A largely helical protein surface that mixes aromatic and aliphatic side chains with charged ones poses a double problem: a partner must cover the nonpolar patches without stranding the neighbouring charges away from water. A STAS domain-containing protein from Streptosporangiaceae presented such a site to a 120-residue nanobody.

Target sequence: MIVITSRETGRGTTEIAVRGDLDSVAAGELRRVLLGAGPAAVELDLSQVEFLDCAGARTLLWADGHLRAMNGTLTVVRPSRLVMRMLRLVEFDRYLSIEKVVGAGSPAPGD

Starting nanobody: QVQLQESGGGLVQAGGSLRLSCAASGSDVIIIFMGWYRQAPGKEREFVAGIVVYGHTFYADSVKGRFTISRDNDTVYLQMNSLKPEDTAVYYCAAVGLSDDGSNSKKFYWGQGTQVTVSS

Predicted complex (target, then binder):
Amino acid sequence: MIVITSRETGRGTTEIAVRGDLDSVAAGELRRVLLGAGPAAVELDLSQVEFLDCAGARTLLWADGHLRAMNGTLTVVRPSRLVMRMLRLVEFDRYLSIEKVVGAGSPAPGD
Amino acid sequence: QVQLQESGGGLVQAGGSLRLSCAASGSDVIIIFMGWYRQAPGKEREFVAGIVVYGHTFYADSVKGRFTISRDNDTVYLQMNSLKPEDTAVYYCAAVGLSDDGSNSKKFYWGQGTQVTVSS
Repeated sequence: MIVITSRETGRGTTEIAVRGDLDSVAAGELRRVLLGAGPAAVELDLSQVEFLDCAGARTLLWADGHLRAMNGTLTVVRPSRLVMRMLRLVEFDRYLSIEKVVGAGSPAPGD
Repeated sequence: QVQLQESGGGLVQAGGSLRLSCAASGSDVIIIFMGWYRQAPGKEREFVAGIVVYGHTFYADSVKGRFTISRDNDTVYLQMNSLKPEDTAVYYCAAVGLSDDGSNSKKFYWGQGTQVTVSS
């Protein structure tokens, strides 16, 4: 079961947190949330996402482009190592702004 | 750098069709997202349709089933069928390009817009 929450911070950012699997169904719900938001700097917290499939990854890429079109930004924060492996597998890690990867305190080349 | 040029707008009666084109010219980026947005007078710009790398498409609920986005090389098309007066707007093409020089810097581009007018 997917849960998506949204809140405004005092810094003009919108924090969106996703819990569960980010599959095709959940990706559709996330897209609907983002279409309803105004222009914003969005931090998308994936720390409670256990699984990301190709549909989820594509939706993140759409979200990046859409928020830029609305004079906002997308930053993916706290993705797990498992989520990061999927993003690297489809080569979308290069296309997204990603911060605070879980367990990445001492990054090394080729990690 | 990438330049976006829209074409295909015009006046059409309700129920009719139009096909918009957005030609991207430029040679040093990978286009990872292209989308169509529209803005009617007095309203905010809204998402219509998008296409990402490898050809996967996204649509606003208001146009799903009537509009089709597609991409052929460096041109993106929006086929608009069953047009309604509510579809009247200036339609803008947007793109995100990724530098193919190892830096992976992203740049965002807008087209100039093309007017679509649907008469009742």

All structures and effects on binding described here came from prediction, and none from the laboratory. Residues are numbered sequentially along each chain, without an antibody numbering scheme. Each candidate carried substitutions in the baseline, the best nanobody design up to that point.

The first candidate changed Phe58 to Leu in CDR2, where the ring had rested against target Arg31, Arg58, Thr59 and Trp62. This probably impaired binding severely. No reliable complex emerged, suggesting that leucine could not replace the broad aromatic face.

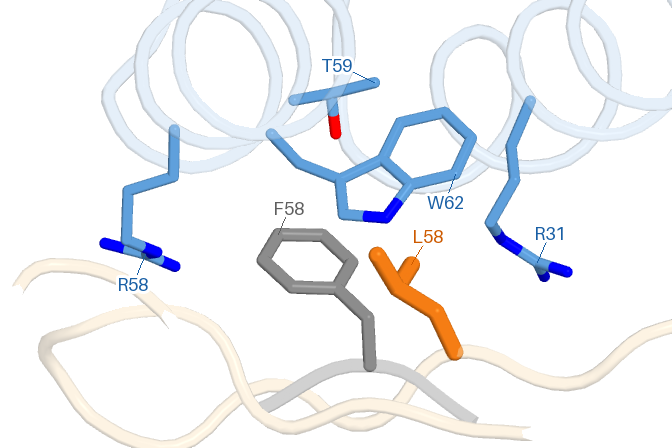
Phe58 to Leu, with the old side chain gray, the new one orange, and target Arg31, Arg58, Thr59 and Trp62 blue. Here and below, any dashes link polar atoms that lie close in one sampled model; some don't hold up in repeat predictions, and the text doesn't count them.

In CDR1, Phe33 lay over target Gly65, while Asn104 in CDR3 grazed target Arg94. Changing Phe33 to Leu and Asn104 to Ser greatly weakened predicted binding, leaving the nanobody's placement uncertain. A helical glycine exposes backbone that a ring can cover, so losing the ring was a plausible cause, though not an isolated one.

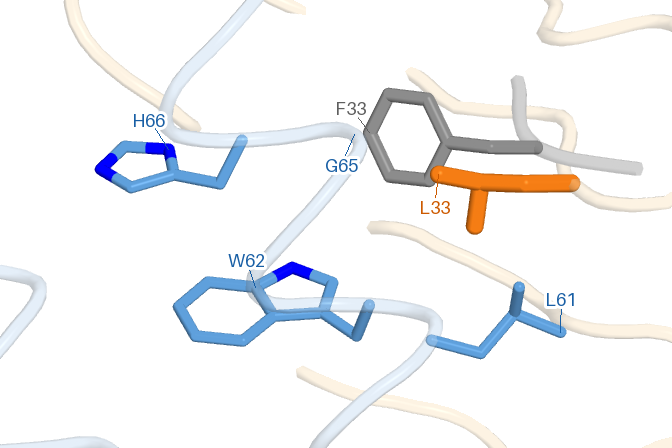
Phe33 to Leu beside target Leu61, Trp62, Gly65 and His66.

Val53 to Ile altered a CDR2 contact with target Phe92, and came with Gly97 to Ala at a CDR3 position lacking a steady partner. Checked in silico, the pair looked like an upgrade and was carried forward. Ile53 met target Tyr95, while Ala97 still made no lasting contact. Binder Ile32 gained target Leu61, and binder Tyr37 lost target Met70. Better coverage of the nonpolar patch may have helped, as may a stiffer CDR3.

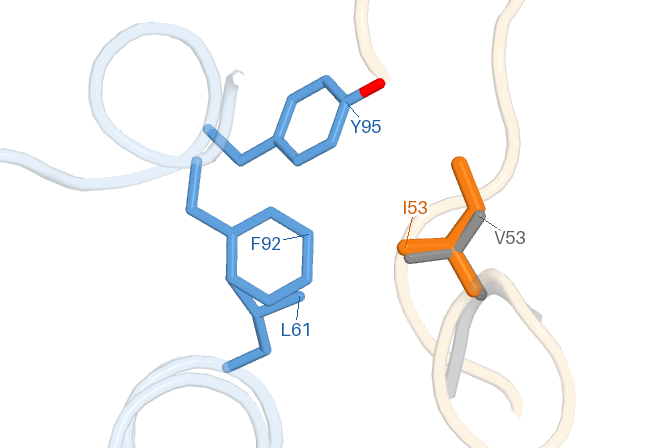
Val53 to Ile near target Leu61, Phe92 and Tyr95.

The next candidate combined Ile32 to Tyr, Ile53 to Thr and Lys106 to Thr. Both isoleucines had touched target Tyr95, while Lys106 in CDR3 had formed a salt bridge with target Asp64 and a hydrogen bond to the Tyr95 backbone. In comparison to the baseline, it showed a large loss of predicted affinity. No dependable pose remained. Threonine lacks lysine's charge and reach, but disturbed packing around Tyr95 could also have contributed.

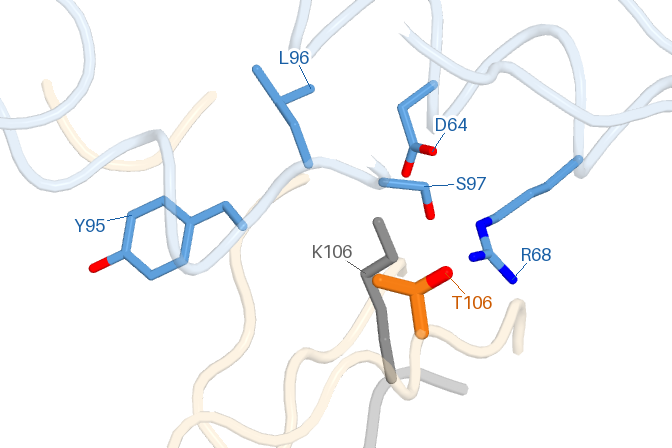
Lys106 to Thr, overlaid on the earlier pose, with target Asp64, Arg68 and Tyr95.

Leu98 to Phe and Phe108 to Trp enlarged two CDR3 residues, the former lying against target Arg94 and Tyr95, the latter against target Arg68 and Ala69. Relative to the baseline, they made a far poorer predicted binder. Crowding was conceivable, but there was no trustworthy complex in which to locate it.

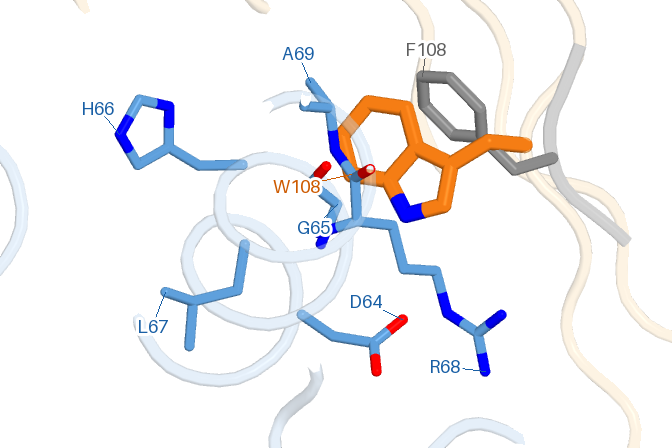
Phe108 to Trp, overlaid on the earlier pose, along target Asp64 through Ala69.

Leu98 to Arg, at the same contact with target Arg94 and Tyr95, probably made no real difference to binding and was not retained. The arginine still leaned on Tyr95 but brought a like charge near Arg94, while binder Tyr37 recovered target Met70. Its flexible stem may have preserved enough packing to offset the repulsion.

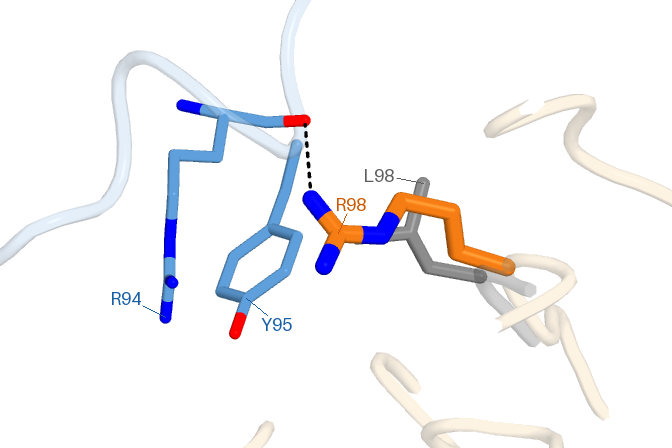
Leu98 to Arg beside target Arg94 and Tyr95.

Binder Phe58 covered target Arg58, Thr59 and Trp62, Asn104 brushed target Arg94, and Phe108 met target Arg68 and Ala69. Changing all three to Met sharply weakened modelled binding, and no convincing pose was found. Methionine is nonpolar but offers no rigid, flat face. The earlier leucine result made position 58 a suspect without clearing the other two.

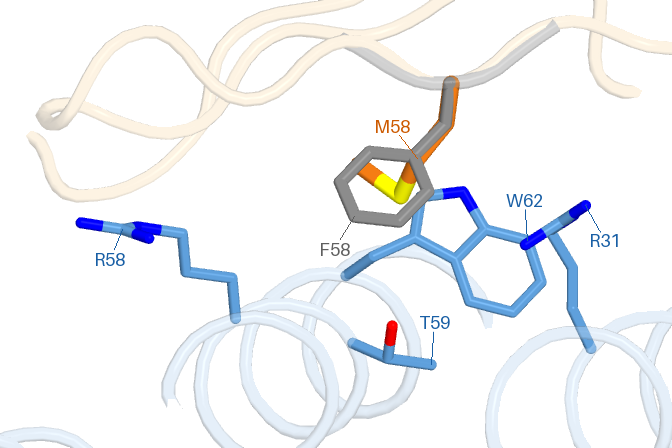
Phe58 to Met, superposed on the earlier pose, with target Arg31, Arg58, Thr59 and Trp62.

Phe58 to Lys and Lys106 to Tyr replaced the ring on target Trp62 and the charge paired with target Asp64. On computational inspection, this looked like a major downgrade. The interface was unresolved, but the chemistry suggested two penalties: a new positive charge beside target Arg58 and a forfeited salt bridge.

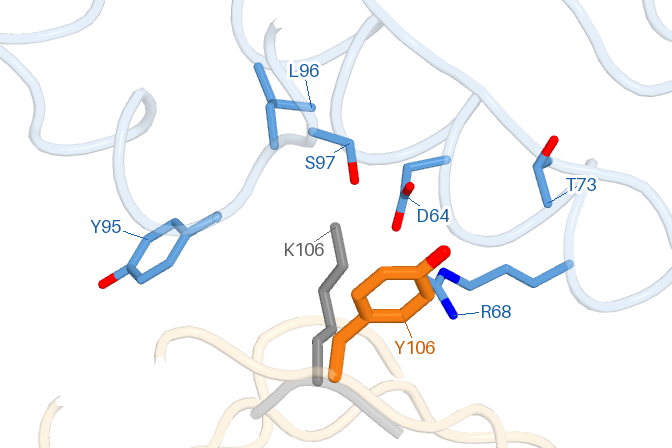
Lys106 to Tyr, superposed on the earlier pose, with target Asp64, Arg68 and Tyr95.

Val52 to Tyr changed a CDR2 residue seated against target Leu61 and Trp62. Compared with the baseline, the candidate showed a steep fall in predicted affinity and could not be placed with confidence. A space suited to valine was probably too tight for a phenol ring.

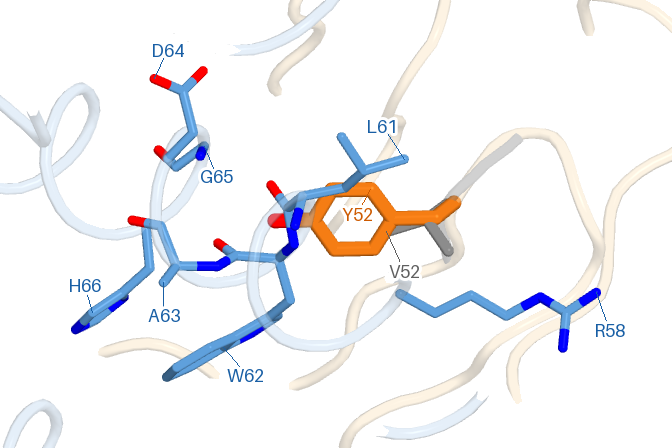
Val52 to Tyr, overlaid on the earlier pose, near target Arg58, Leu61, Trp62 and Gly65.

Phe33 to Tyr added a hydroxyl to the ring lying on target Trp62 and Gly65. It made the nanobody a better predicted binder and established a new baseline. Tyr33 kept the same partners, so the contacts did not explain the gain. The hydroxyl may simply have suited a partly solvated edge.

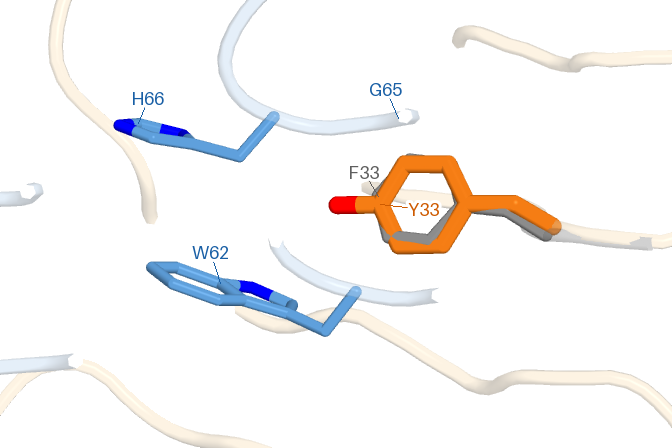
Phe33 to Tyr against target Trp62, Gly65 and His66.

Ile32 to Val, Ile53 to Trp and Asn104 to Asp came together. Ile32 had touched target Tyr95, Ile53 had touched target Phe92 and Tyr95, and Asn104 by then formed a hydrogen bond with target Arg94. The combination probably impaired binding greatly. Val32 kept its partner and Asp104 made a salt bridge to Arg94, but Trp53 had no stable contact, and packing on target Arg58 passed from binder Phe58 to Tyr54. The new ion pair apparently could not compensate for the disrupted packing.

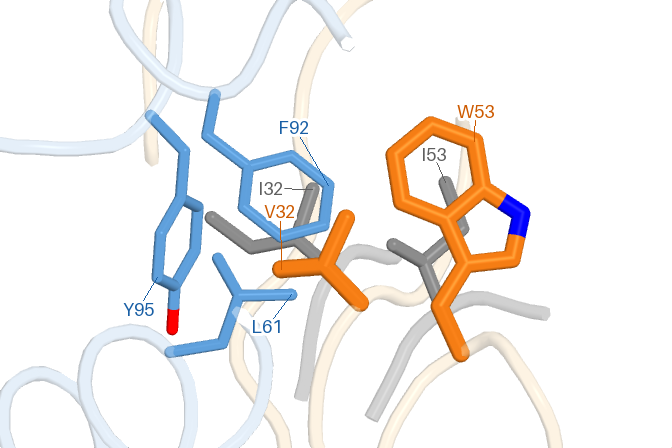
Ile53 to Trp and Ile32 to Val near target Leu61, Phe92 and Tyr95.

In the baseline, Ile32 met target Tyr95, Val52 met target Leu61 and Trp62, and Phe108 met target Arg68 and Ala69. Changing Ile32 to Leu, Val52 to Thr and Phe108 to Gly strengthened predicted binding, and all three were kept. Leu32 and Thr52 preserved their contacts, threonine being close to valine in shape, while Gly108 only skimmed Arg68. Binder Tyr33 gained target His66, and binder Tyr54 gained target Leu61 and Tyr95. Meanwhile, binder Ile53 and Leu98 left Tyr95, and Asn104 lost its hydrogen bond. The interface seemed to have resettled, with no single substitution demonstrably responsible.

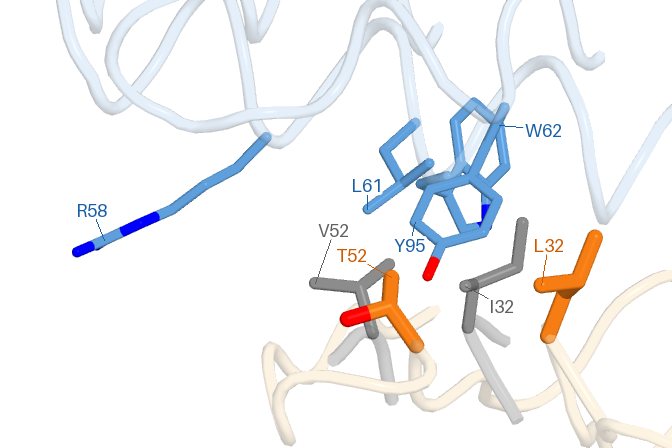
Val52 to Thr and Ile32 to Leu with target Arg58, Leu61, Trp62 and Tyr95.

Tyr59 to Phe, at a glancing CDR2 contact with target Arg31, was paired with Lys106 to Tyr, at the link to target Asp64, Arg68 and the Tyr95 backbone. In silico, the candidate looked like a severe downgrade, with no credible pose. Every candidate lacking Lys106 had fared similarly, implicating its polar bonds, although it was never replaced alone.

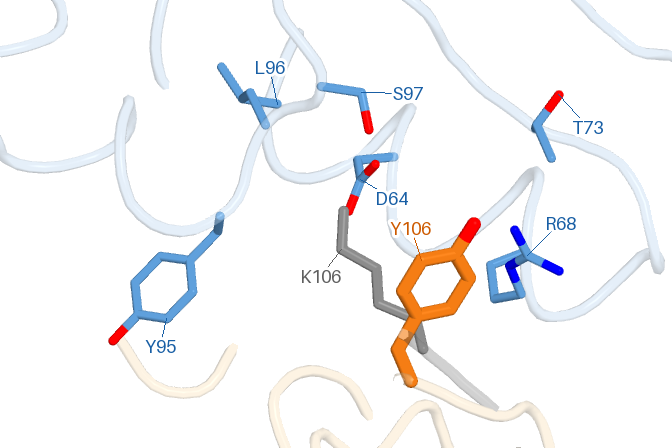
Lys106 to Tyr, overlaid on the earlier pose, among target Asp64, Arg68, Tyr95 and Leu96.

Tyr54 to Gly removed a CDR2 ring from target Leu61, Phe92 and Tyr95, while Ser99 to Pro altered a CDR3 residue with no regular partner. Against the baseline, predicted affinity was essentially unchanged, and neither was adopted. Neither new residue steadily engaged the target, and binder His56 lost target Phe92. Binder Ile53 returned to target Tyr95, however, perhaps making up for the missing ring.

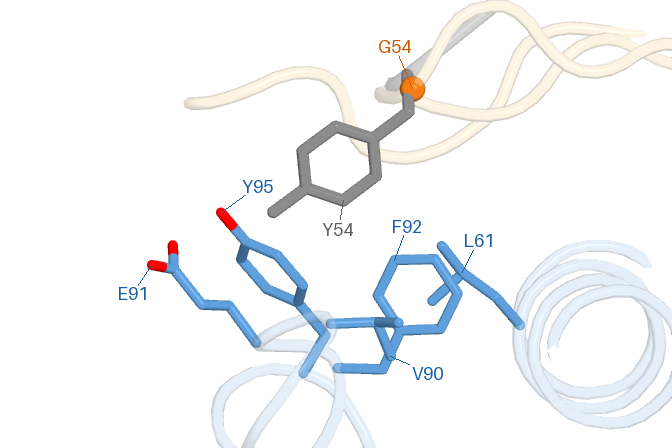
Tyr54 to Gly near target Leu61, Phe92 and Tyr95.

Leu32 to Asp, Tyr33 to Ser and Tyr59 to Leu changed, respectively, the contact with target Tyr95, the cover over target Trp62, Gly65 and His66, and the light touch on target Arg31. Together they made a much poorer predicted binder, with no well-defined complex. Placing a charge against an aromatic surface and removing the adjacent ring could each have been costly.

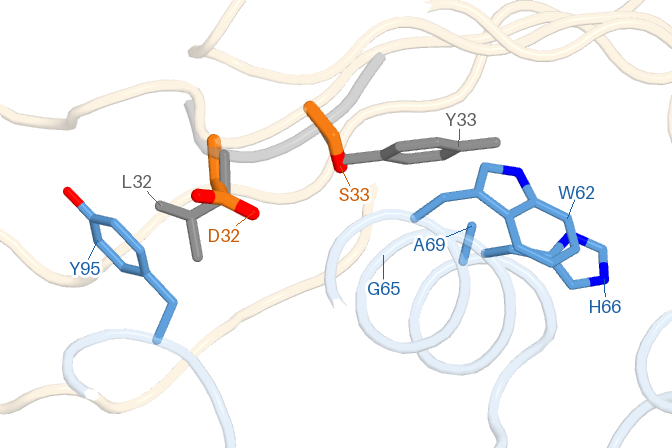
Tyr33 to Ser and Leu32 to Asp, superposed on the earlier pose, with target Trp62, Gly65, His66 and Tyr95.

Tyr54 to Ala, trimming the side chain on target Leu61, Phe92 and Tyr95, probably left binding about the same, and the baseline stood. Alanine kept only Phe92. Binder His56 again lost that residue, and binder Ile53 again took up Tyr95, supporting the inference that a neighbour could stand in for the ring.

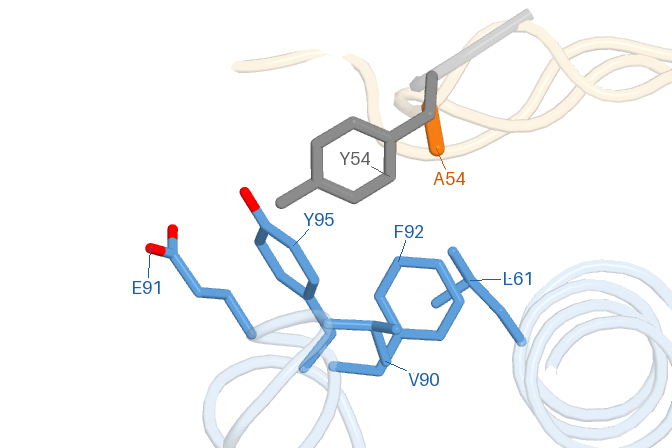
Tyr54 to Ala beside target Leu61, Phe92 and Tyr95.

Binder Leu98 no longer had a steady target contact. Changing Leu98 to Trp left predicted binding much as it was, and leucine stayed. The indole only grazed target Tyr95, consistent with a peripheral position. This tolerance cast suspicion on Trp108 in the earlier pairing with Phe98, although the baseline had since changed.

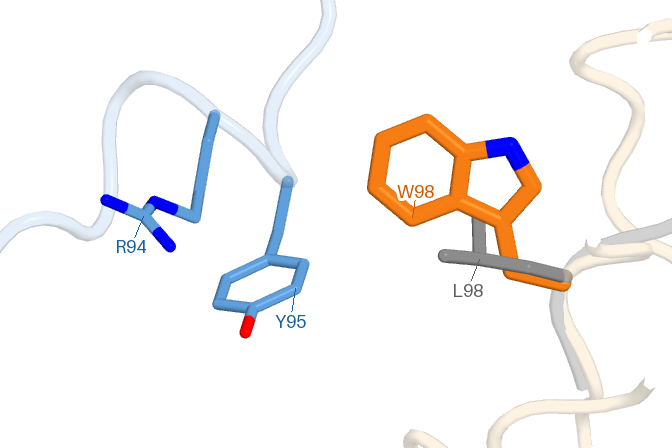
Leu98 to Trp near target Arg94 and Tyr95.

The best design overall carried Ile32 to Leu, Phe33 to Tyr, Val52 to Thr, Val53 to Ile, Gly97 to Ala and Phe108 to Gly. It was predicted to be far better than the starting nanobody, with a confidently modelled interface.

Final sequence: QVQLQESGGGLVQAGGSLRLSCAASGSDVIILYMGWYRQAPGKEREFVAGITIYGHTFYADSVKGRFTISRDNDTVYLQMNSLKPEDTAVYYCAAVALSDDGSNSKKGYWGQGTQVTVSS

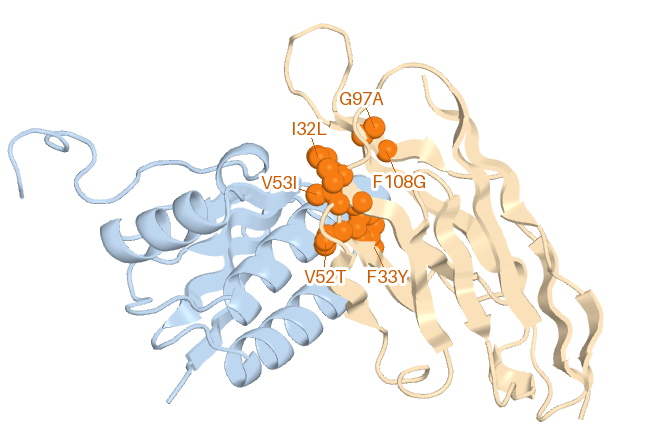
The final complex, with the target pale blue, the binder pale orange and side chains that differ from the start as orange spheres.

The predictions favored aromatic residues at binder positions 58 and 33, Phe and Tyr respectively, around target Trp62, with a compact residue such as Thr or Val at 52. They also favored keeping Lys106 for target Asp64 and the Tyr95 backbone, and aliphatic residues at 32 and 53, although that evidence came from combined substitutions. Framework residues Tyr37, Phe47 and Trp110, never varied, completed the binder's contacts around target His66, Ala69 and Met70. Binder position 54 tolerated truncation, 98 tolerated charge or bulk, and 108 needed no ring. The changes to avoid, on these predictions, were loss of the ring at 58 and bulk at 52 and, less certainly, loss of the ring at 33, loss of Lys106, a charge at 32, or tryptophan at 53 or 108.